Researcher: The target is an ANR family transcriptional regulator from Enterobacteriaceae, and the binder is a nanobody, numbered sequentially along its chain.

Target sequence: MDWQSDKRDPATLWFSLSSRAAEHEQGKEWHIAALLWKEAAQYAKAHLNIEWANLRGDFCTLRANRLPKYNE

Starting nanobody: QLQLVESGGGLVQAGGSMRLSCAASRNVYLDYVGWHRQAPGKQRELVAKILLESPNYEDSVKGRFTISRDNTKNTVYLQMNSLKVEDTAVYYCAAISLRTKRDYWGQGTQVTVSS

Folding the sequences together gives this model.
């Protein structure tokens, strides 16, 4: 079942997702921020916002991959 | 792995109200969580979904149903007001993970609206 097929109010999701992605990024919760930025990009209307969200998601992904695992 | 348990269904007269609860076995912060319903002889349909603080509703329930969440209890609610006989269905809680794209389904709760 495609939960995303009904995008009747995408601007609300863009605002919510991108705002929370930014908060998590600022808190250095990189994995969470990356997922939220990538999801936000799917609801952005302007091409610049799509590009920005994907670039932030990529940045957060690279940061997450550098974090030590477990109590390493 | 995510387990979803619905509660709150039952019998209610038309015009009445009912609240369904969906208890999740972990936090669902990174999941779409939603309610689907299936009336006898009909296909299952999405009624409402929520991600973070952003709800979305099927047109036939807008203004009557409200989806919300309580992050402290890992629980998502569906408040149903102004119920109609055509709202009679089995209501399923479902979630889809942003991480894995895997979906999870509860067992359903019956809602019966009598005239």
């Amino acid at each position: 079942m495609d939960w995303q097929s009904d995008k009747r109010d995408p601007a609300t999701l863009w605002f919510s997702l991108s705002s929370r992605a930014a908060e998590h990024e600022q808190g250095k919760e990189w994995h969470i921020a990356a997922l939220l930025w990538k999801e936000a990009a799917q609801y952005a209307k302007a091409h610049l916002n799509i590009e920005w969200a994907n670039l932030r998601g990529d940045f957060c992904t690279l940061r997450a991959n550098r974090l030590p695992k477990y109590n390493e | 792995q995510l387990q979803l348990v619905e509660s709150g269904g039952g019998l209610v007269q038309a015009g009445g109200s009912m609240r369904l609860s969906c208890a999740a076995s972990r936090n669902v912060y990174l999941d779409y969580v939603g309610w689907h319903r299936q009336a006898p002889g009909k296909q299952r349909e999405l009624v409402a979904k929520i991600l973070l603080e952003s709800p979305n509703y099927e047109d036939s329930v807008k203004g009557r149903f409200t989806i919300s969440r309580d992050n402290t209890k890992n629980t998502v609610y569906l408040q149903m007001n102004s119920l109609k006989v055509e709202d009679t269905a089995v209501y399923y809680c479902a979630a889809i993970s942003l991480r894995t794209k895997r979906d999870y389904w509860g067992q359903g709760t019956q809602v019966t609206v009598s005239s």

How does it sit?

Modeller: The structures and every change in binding are computed, not measured. Binder Y32, H36, K49, A94 and I96 surround W3 in the target's N-terminal loop. CDR2 residues 51 to 54 lie along the target helix bearing L13, S16, L17 and R20. CDR1 reaches target H24, I32 and L36, while CDR3 meets target H31, L35 and E39. Each step is compared with the baseline, the best design so far.

Researcher: Say we engineer Y57D and I96P into the binder. Gain, loss, or no real change in binding?

Modeller: A large predicted loss. Binder I96 rests against target W3, while Y57 has no steady contact. The variant cannot be placed confidently. Proline may distort the CDR3 backbone, but the two effects can't be separated.

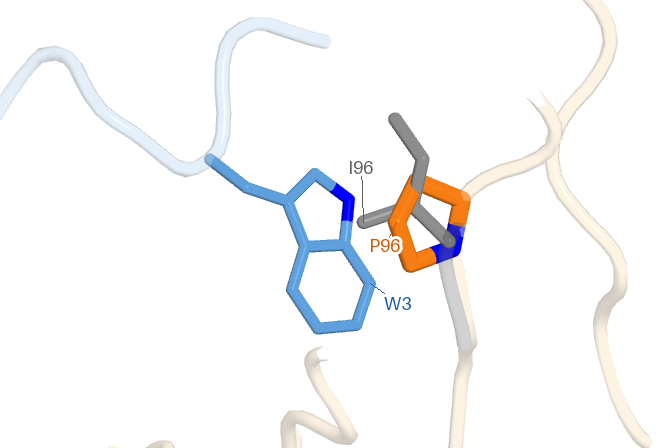
I96P near target W3, overlaid on the baseline pose, with the old side chain gray, the new one orange and target residues blue. In every panel, a dashed line is a polar contact in that particular model; only those that persist from model to model count as bonds in the text.

Researcher: Would one anticipate L52F with A95L to bind less well than the baseline?

Modeller: Yes, weaker binding is anticipated. Binder L52 lies against target L17 and R20, and A95 in CDR3 grazes target W3. Both substitutions add bulk, so crowding is plausible, though there is no reliable pose to show it.

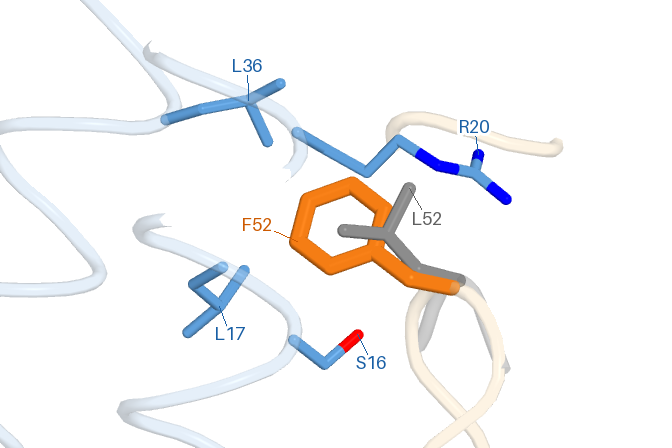
L52F overlaid on the baseline pose, near target S16, L17, R20 and L36.

Researcher: True or false: Y57N with L98V strengthens binding.

Modeller: False; predicted binding gets weaker. Binder L98 leans on target E39, which a shorter valine might not reach. The new contacts are uncertain, and replacing binder Y57 could also contribute.

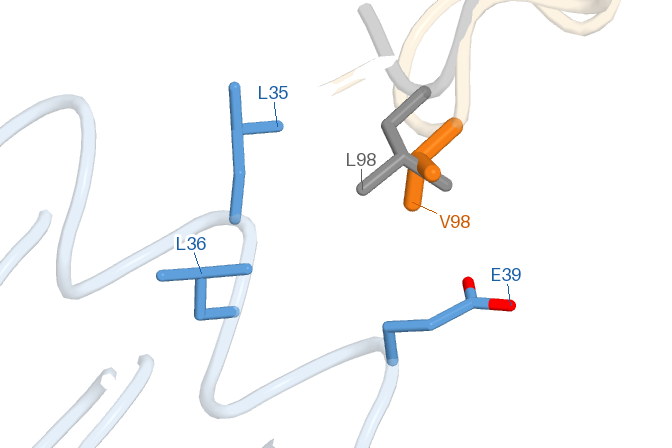
L98V overlaid on the baseline pose, near target L35, L36 and E39.

Researcher: Assume E58Q is introduced. Is binding predicted to drop?

Modeller: Yes, it's predicted to drop. This removes a negative charge from CDR2, but binder E58 has no steady target partner and the variant's pose is unresolved, so the contacts don't explain it.

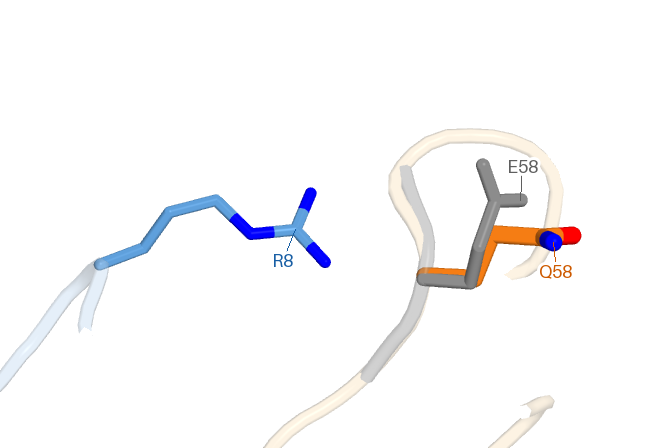
E58Q overlaid on the baseline pose, near target R8.

Researcher: Does the Y29H variant bind more tightly than the baseline?

Modeller: No; modelled binding is weaker. Binder Y29, in CDR1, hydrogen-bonds to target R20 and H24 and lies against the latter. Histidine's placement is uncertain, but it may be too short to bridge them.

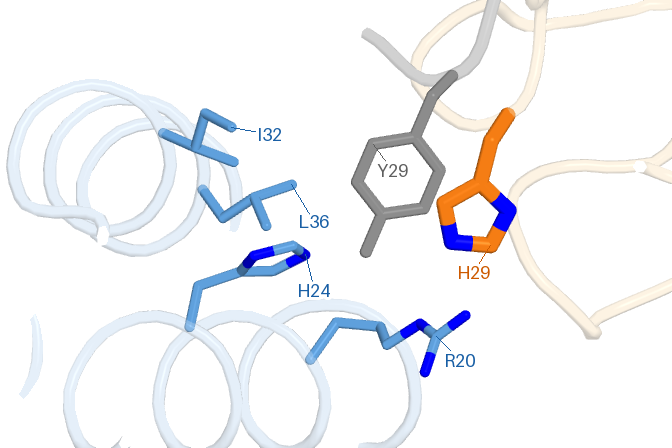
Y29H beside target R20, H24, I32 and L36.

Researcher: Say we put in Y29A instead. Gain, loss, or no real change?

Modeller: A predicted loss, again without a dependable pose. Alanine removes both ring and hydroxyl. Together with histidine's result, that suggests this site uses tyrosine's reach and hydrogen bonding.

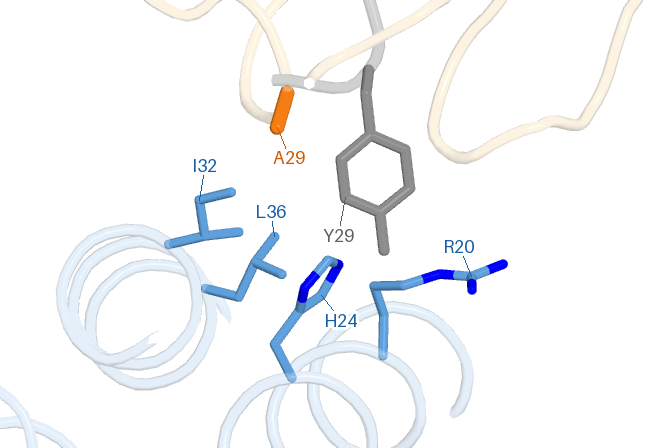
Y29A beside target R20, H24, I32 and L36.

Researcher: Would one expect E53D to bind less well?

Modeller: Yes, weaker binding is expected. Binder E53 forms a hydrogen bond with target S16 and a salt bridge with target R20. Aspartate keeps the charge but is a carbon shorter, so reach probably matters, although its contacts can't be assigned.

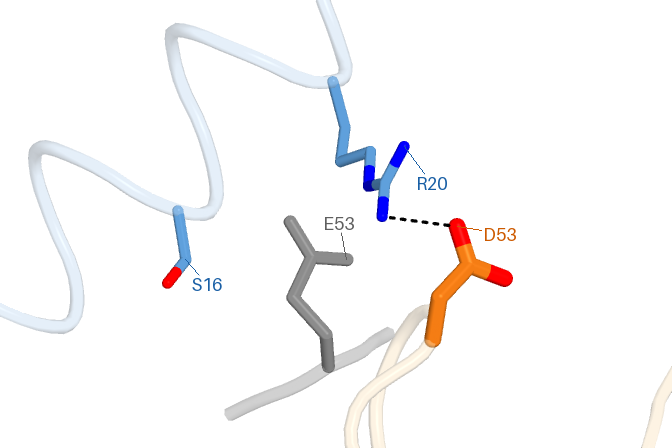
E53D beside target S16 and R20.

Researcher: True or false: L98Y strengthens binding.

Modeller: False; computed binding weakens. The spot beside target E39 that holds binder L98 may not suit a large, rigid ring, though where the tyrosine would settle is unclear.

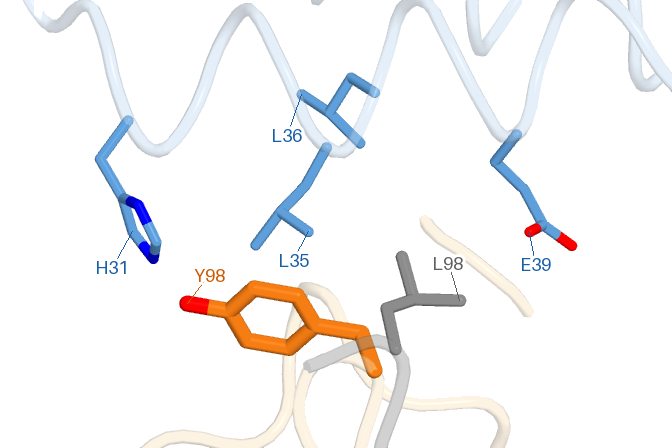
L98Y overlaid on the baseline pose, near target H31, L35, L36 and E39.

Researcher: Assume L52V and E53Q go in together. Is binding predicted to drop?

Modeller: Yes, a drop is predicted, and the pose is uncertain. Valine shortens the side chain facing target L17 and R20, while glutamine lacks the charge for the salt bridge to that arginine. Either could be responsible.

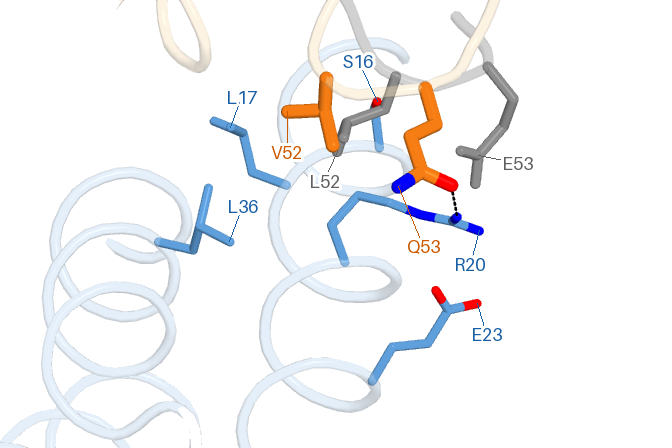
L52V and E53Q beside target S16, L17, R20, E23 and L36.

Researcher: Does the variant with S54T and I96R bind more tightly than the baseline?

Modeller: Yes, it's predicted to, and both carry forward. Binder T54 keeps serine's contact with target L13 and hydrogen bond to target S16, and also touches target T12, plausibly through its extra methyl group. Binder R96 lies against target W3 as isoleucine does, and arginine's flat, charged end can suit an aromatic ring. Neither substitution can be credited alone.

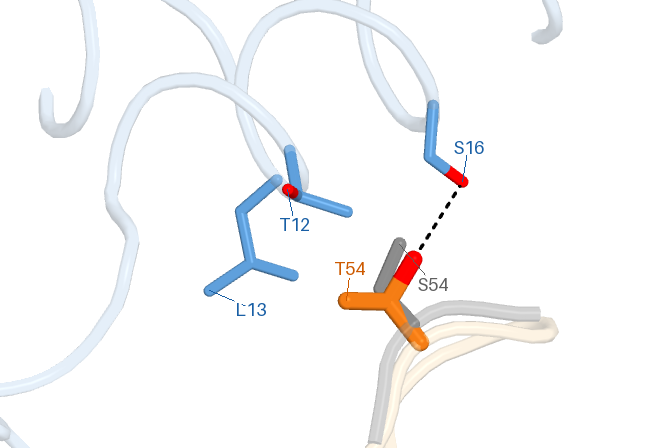
S54T beside target T12, L13 and S16.

Researcher: Say we engineer Y32L into that baseline. Gain, loss, or no real change?

Modeller: A predicted loss. Binder Y32, in CDR1, nestles against target W3 and E39 and hydrogen-bonds to target E39 and Y43. Leucine, with no hydroxyl, keeps only the tryptophan contact.

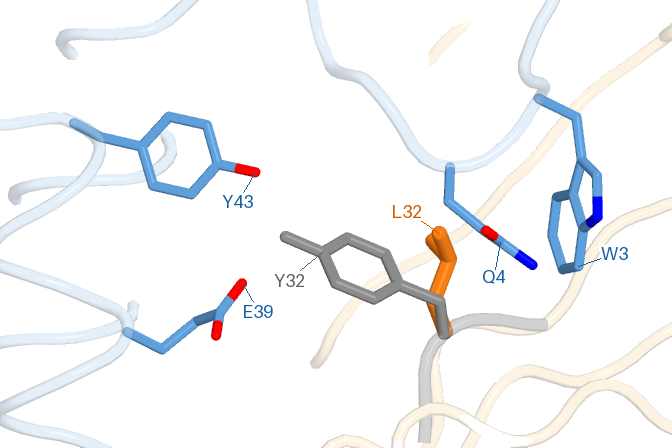
Y32L beside target W3, Q4, E39 and Y43.

Researcher: Would one anticipate R99E to bind less well?

Modeller: No; one would anticipate far better binding, and it joins the baseline. Before this substitution, binder R99 in CDR3 contacts only target L35. Glutamate keeps that and adds a hydrogen bond to target H31, while binder L51 picks up target L13. An acid may suit the histidine better, though arginine also bonds to it in the starting design, so that bond may not be the whole explanation.

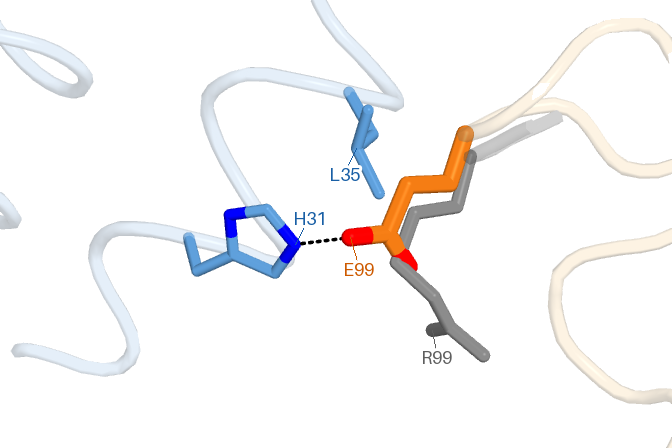
R99E beside target H31 and L35.

Researcher: True or false: D103T strengthens binding.

Modeller: False; predicted binding gets much weaker. Binder D103, in CDR3, hydrogen-bonds to target W3 in this baseline, whereas threonine hardly reaches it. Binder L51 also loses target L13. The aspartate may help hold the tryptophan in position.

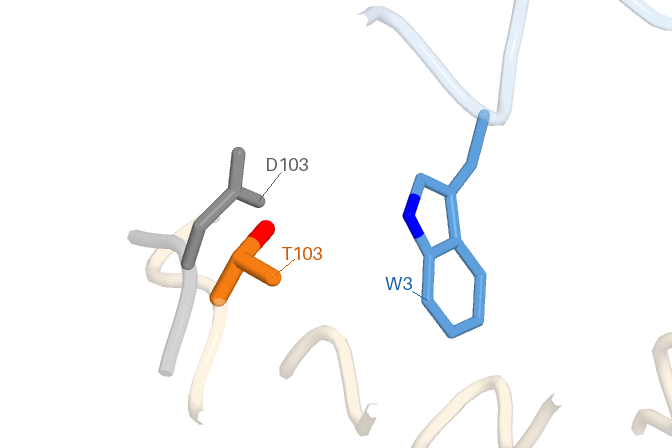
D103T beside target W3.

Researcher: Assume G34I is introduced. Is binding predicted to drop?

Modeller: Yes, it's predicted to fall. Binder G34, in CDR1, only brushes target W3, and isoleucine presses against it. Binder K49 and N56 gain hydrogen bonds to the target backbone at D6 and R8 respectively, and binder R96 meets target Q4. But binder K49 loses its packing and backbone hydrogen bond with target W3, and binder L51 loses target L13. The bulk seems to disturb a better arrangement despite making new contacts.

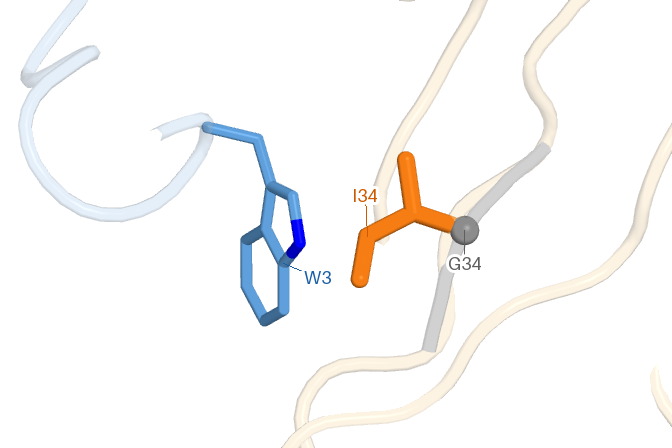
G34I beside target W3.

Researcher: Does the variant with L52Y and R96F bind more tightly?

Modeller: No; modelled binding is far weaker, with no trustworthy pose. Binder L52 here touches target L17, R20 and L36, and binder R96 touches target W3. Both variants with an aromatic at position 52 fare worse, hinting at limited room, but each carries a second substitution.

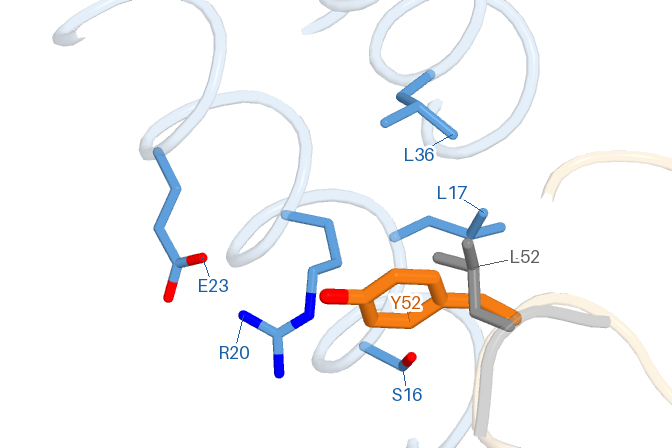
L52Y overlaid on the baseline pose, near target S16, L17, R20, E23 and L36.

Researcher: Say we engineer in Y32N. Gain, loss, or no real change?

Modeller: A large predicted loss. Asparagine still touches target W3 but gives up tyrosine's bonds to target E39 and Y43. It is probably too short to reach them, and it offers the tryptophan less nonpolar surface than leucine, which may explain the bigger drop.

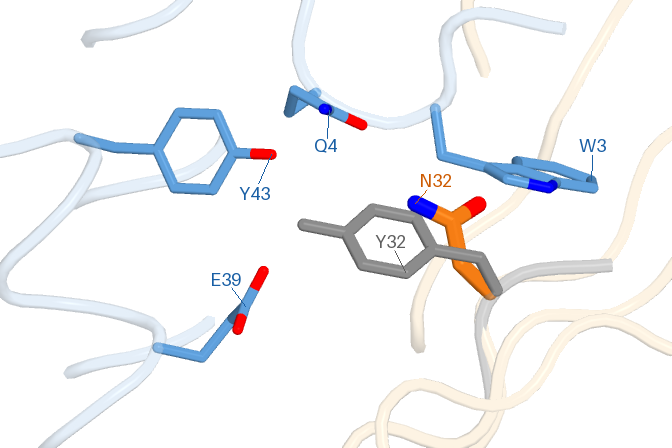
Y32N beside target W3, Q4, E39 and Y43.

Researcher: Would one anticipate N56S to bind less well than the baseline?

Modeller: No; better binding is anticipated, and it is kept. Binder N56, in CDR2, both rests against and hydrogen-bonds to target D6; serine keeps just the bond. Binder L46 gains contact with target W3, binder K49 meets target M1, and binder Y29 recovers its bond to target R20. The smaller side chain may let the target's N-terminal loop settle closer.

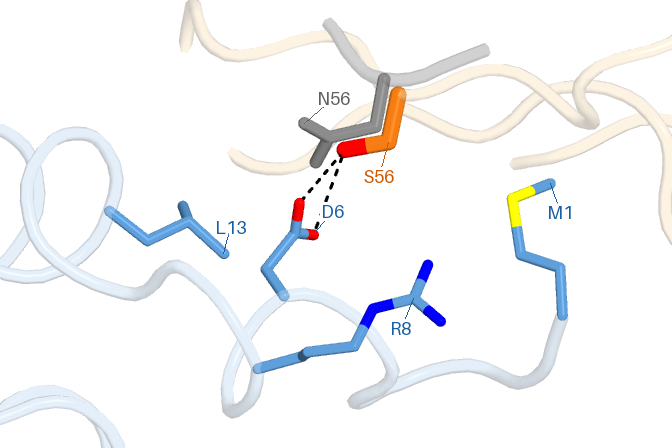
N56S beside target M1, D6, R8 and L13.

Researcher: Which design is best overall?

Modeller: The one carrying S54T, N56S, I96R and R99E. Its interface is modelled with confidence, and it is predicted to bind far better than the start.

Final sequence: QLQLVESGGGLVQAGGSMRLSCAASRNVYLDYVGWHRQAPGKQRELVAKILLETPSYEDSVKGRFTISRDNTKNTVYLQMNSLKVEDTAVYYCAARSLETKRDYWGQGTQVTVSS

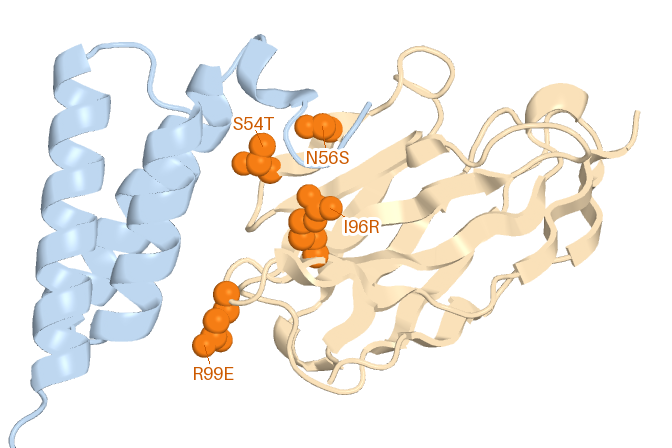
The final complex, with the target pale blue, the binder pale orange and side chains that differ from the start as orange spheres.

Researcher: What does this target want from a binder?

Modeller: The predictions favor enclosing target W3 with binder Y32, H36, L46, K49, A94 and R96, while keeping glycine at 34 and aspartate at 103. They favor tyrosines at binder 29 and 32, which combine packing with hydrogen bonds to the target's helices.

In CDR2, they favor leucines at 51 and 52 against target L17, a glutamate at 53 long enough to reach target S16 and R20, and a small hydrogen-bonding serine at 56 beside target D6. Binder T54 and R96 are supported only as a pair. In CDR3, they favor glutamate at 99 facing target H31, with binder L98 against target E39 and binder K101 forming a salt bridge to it.

They argue against shortening binder 29, 32 or 53 and against adding bulk at 34 or 98. Aromatics at 52, and proline or phenylalanine at 96, also look unfavorable, though that evidence comes only from paired substitutions.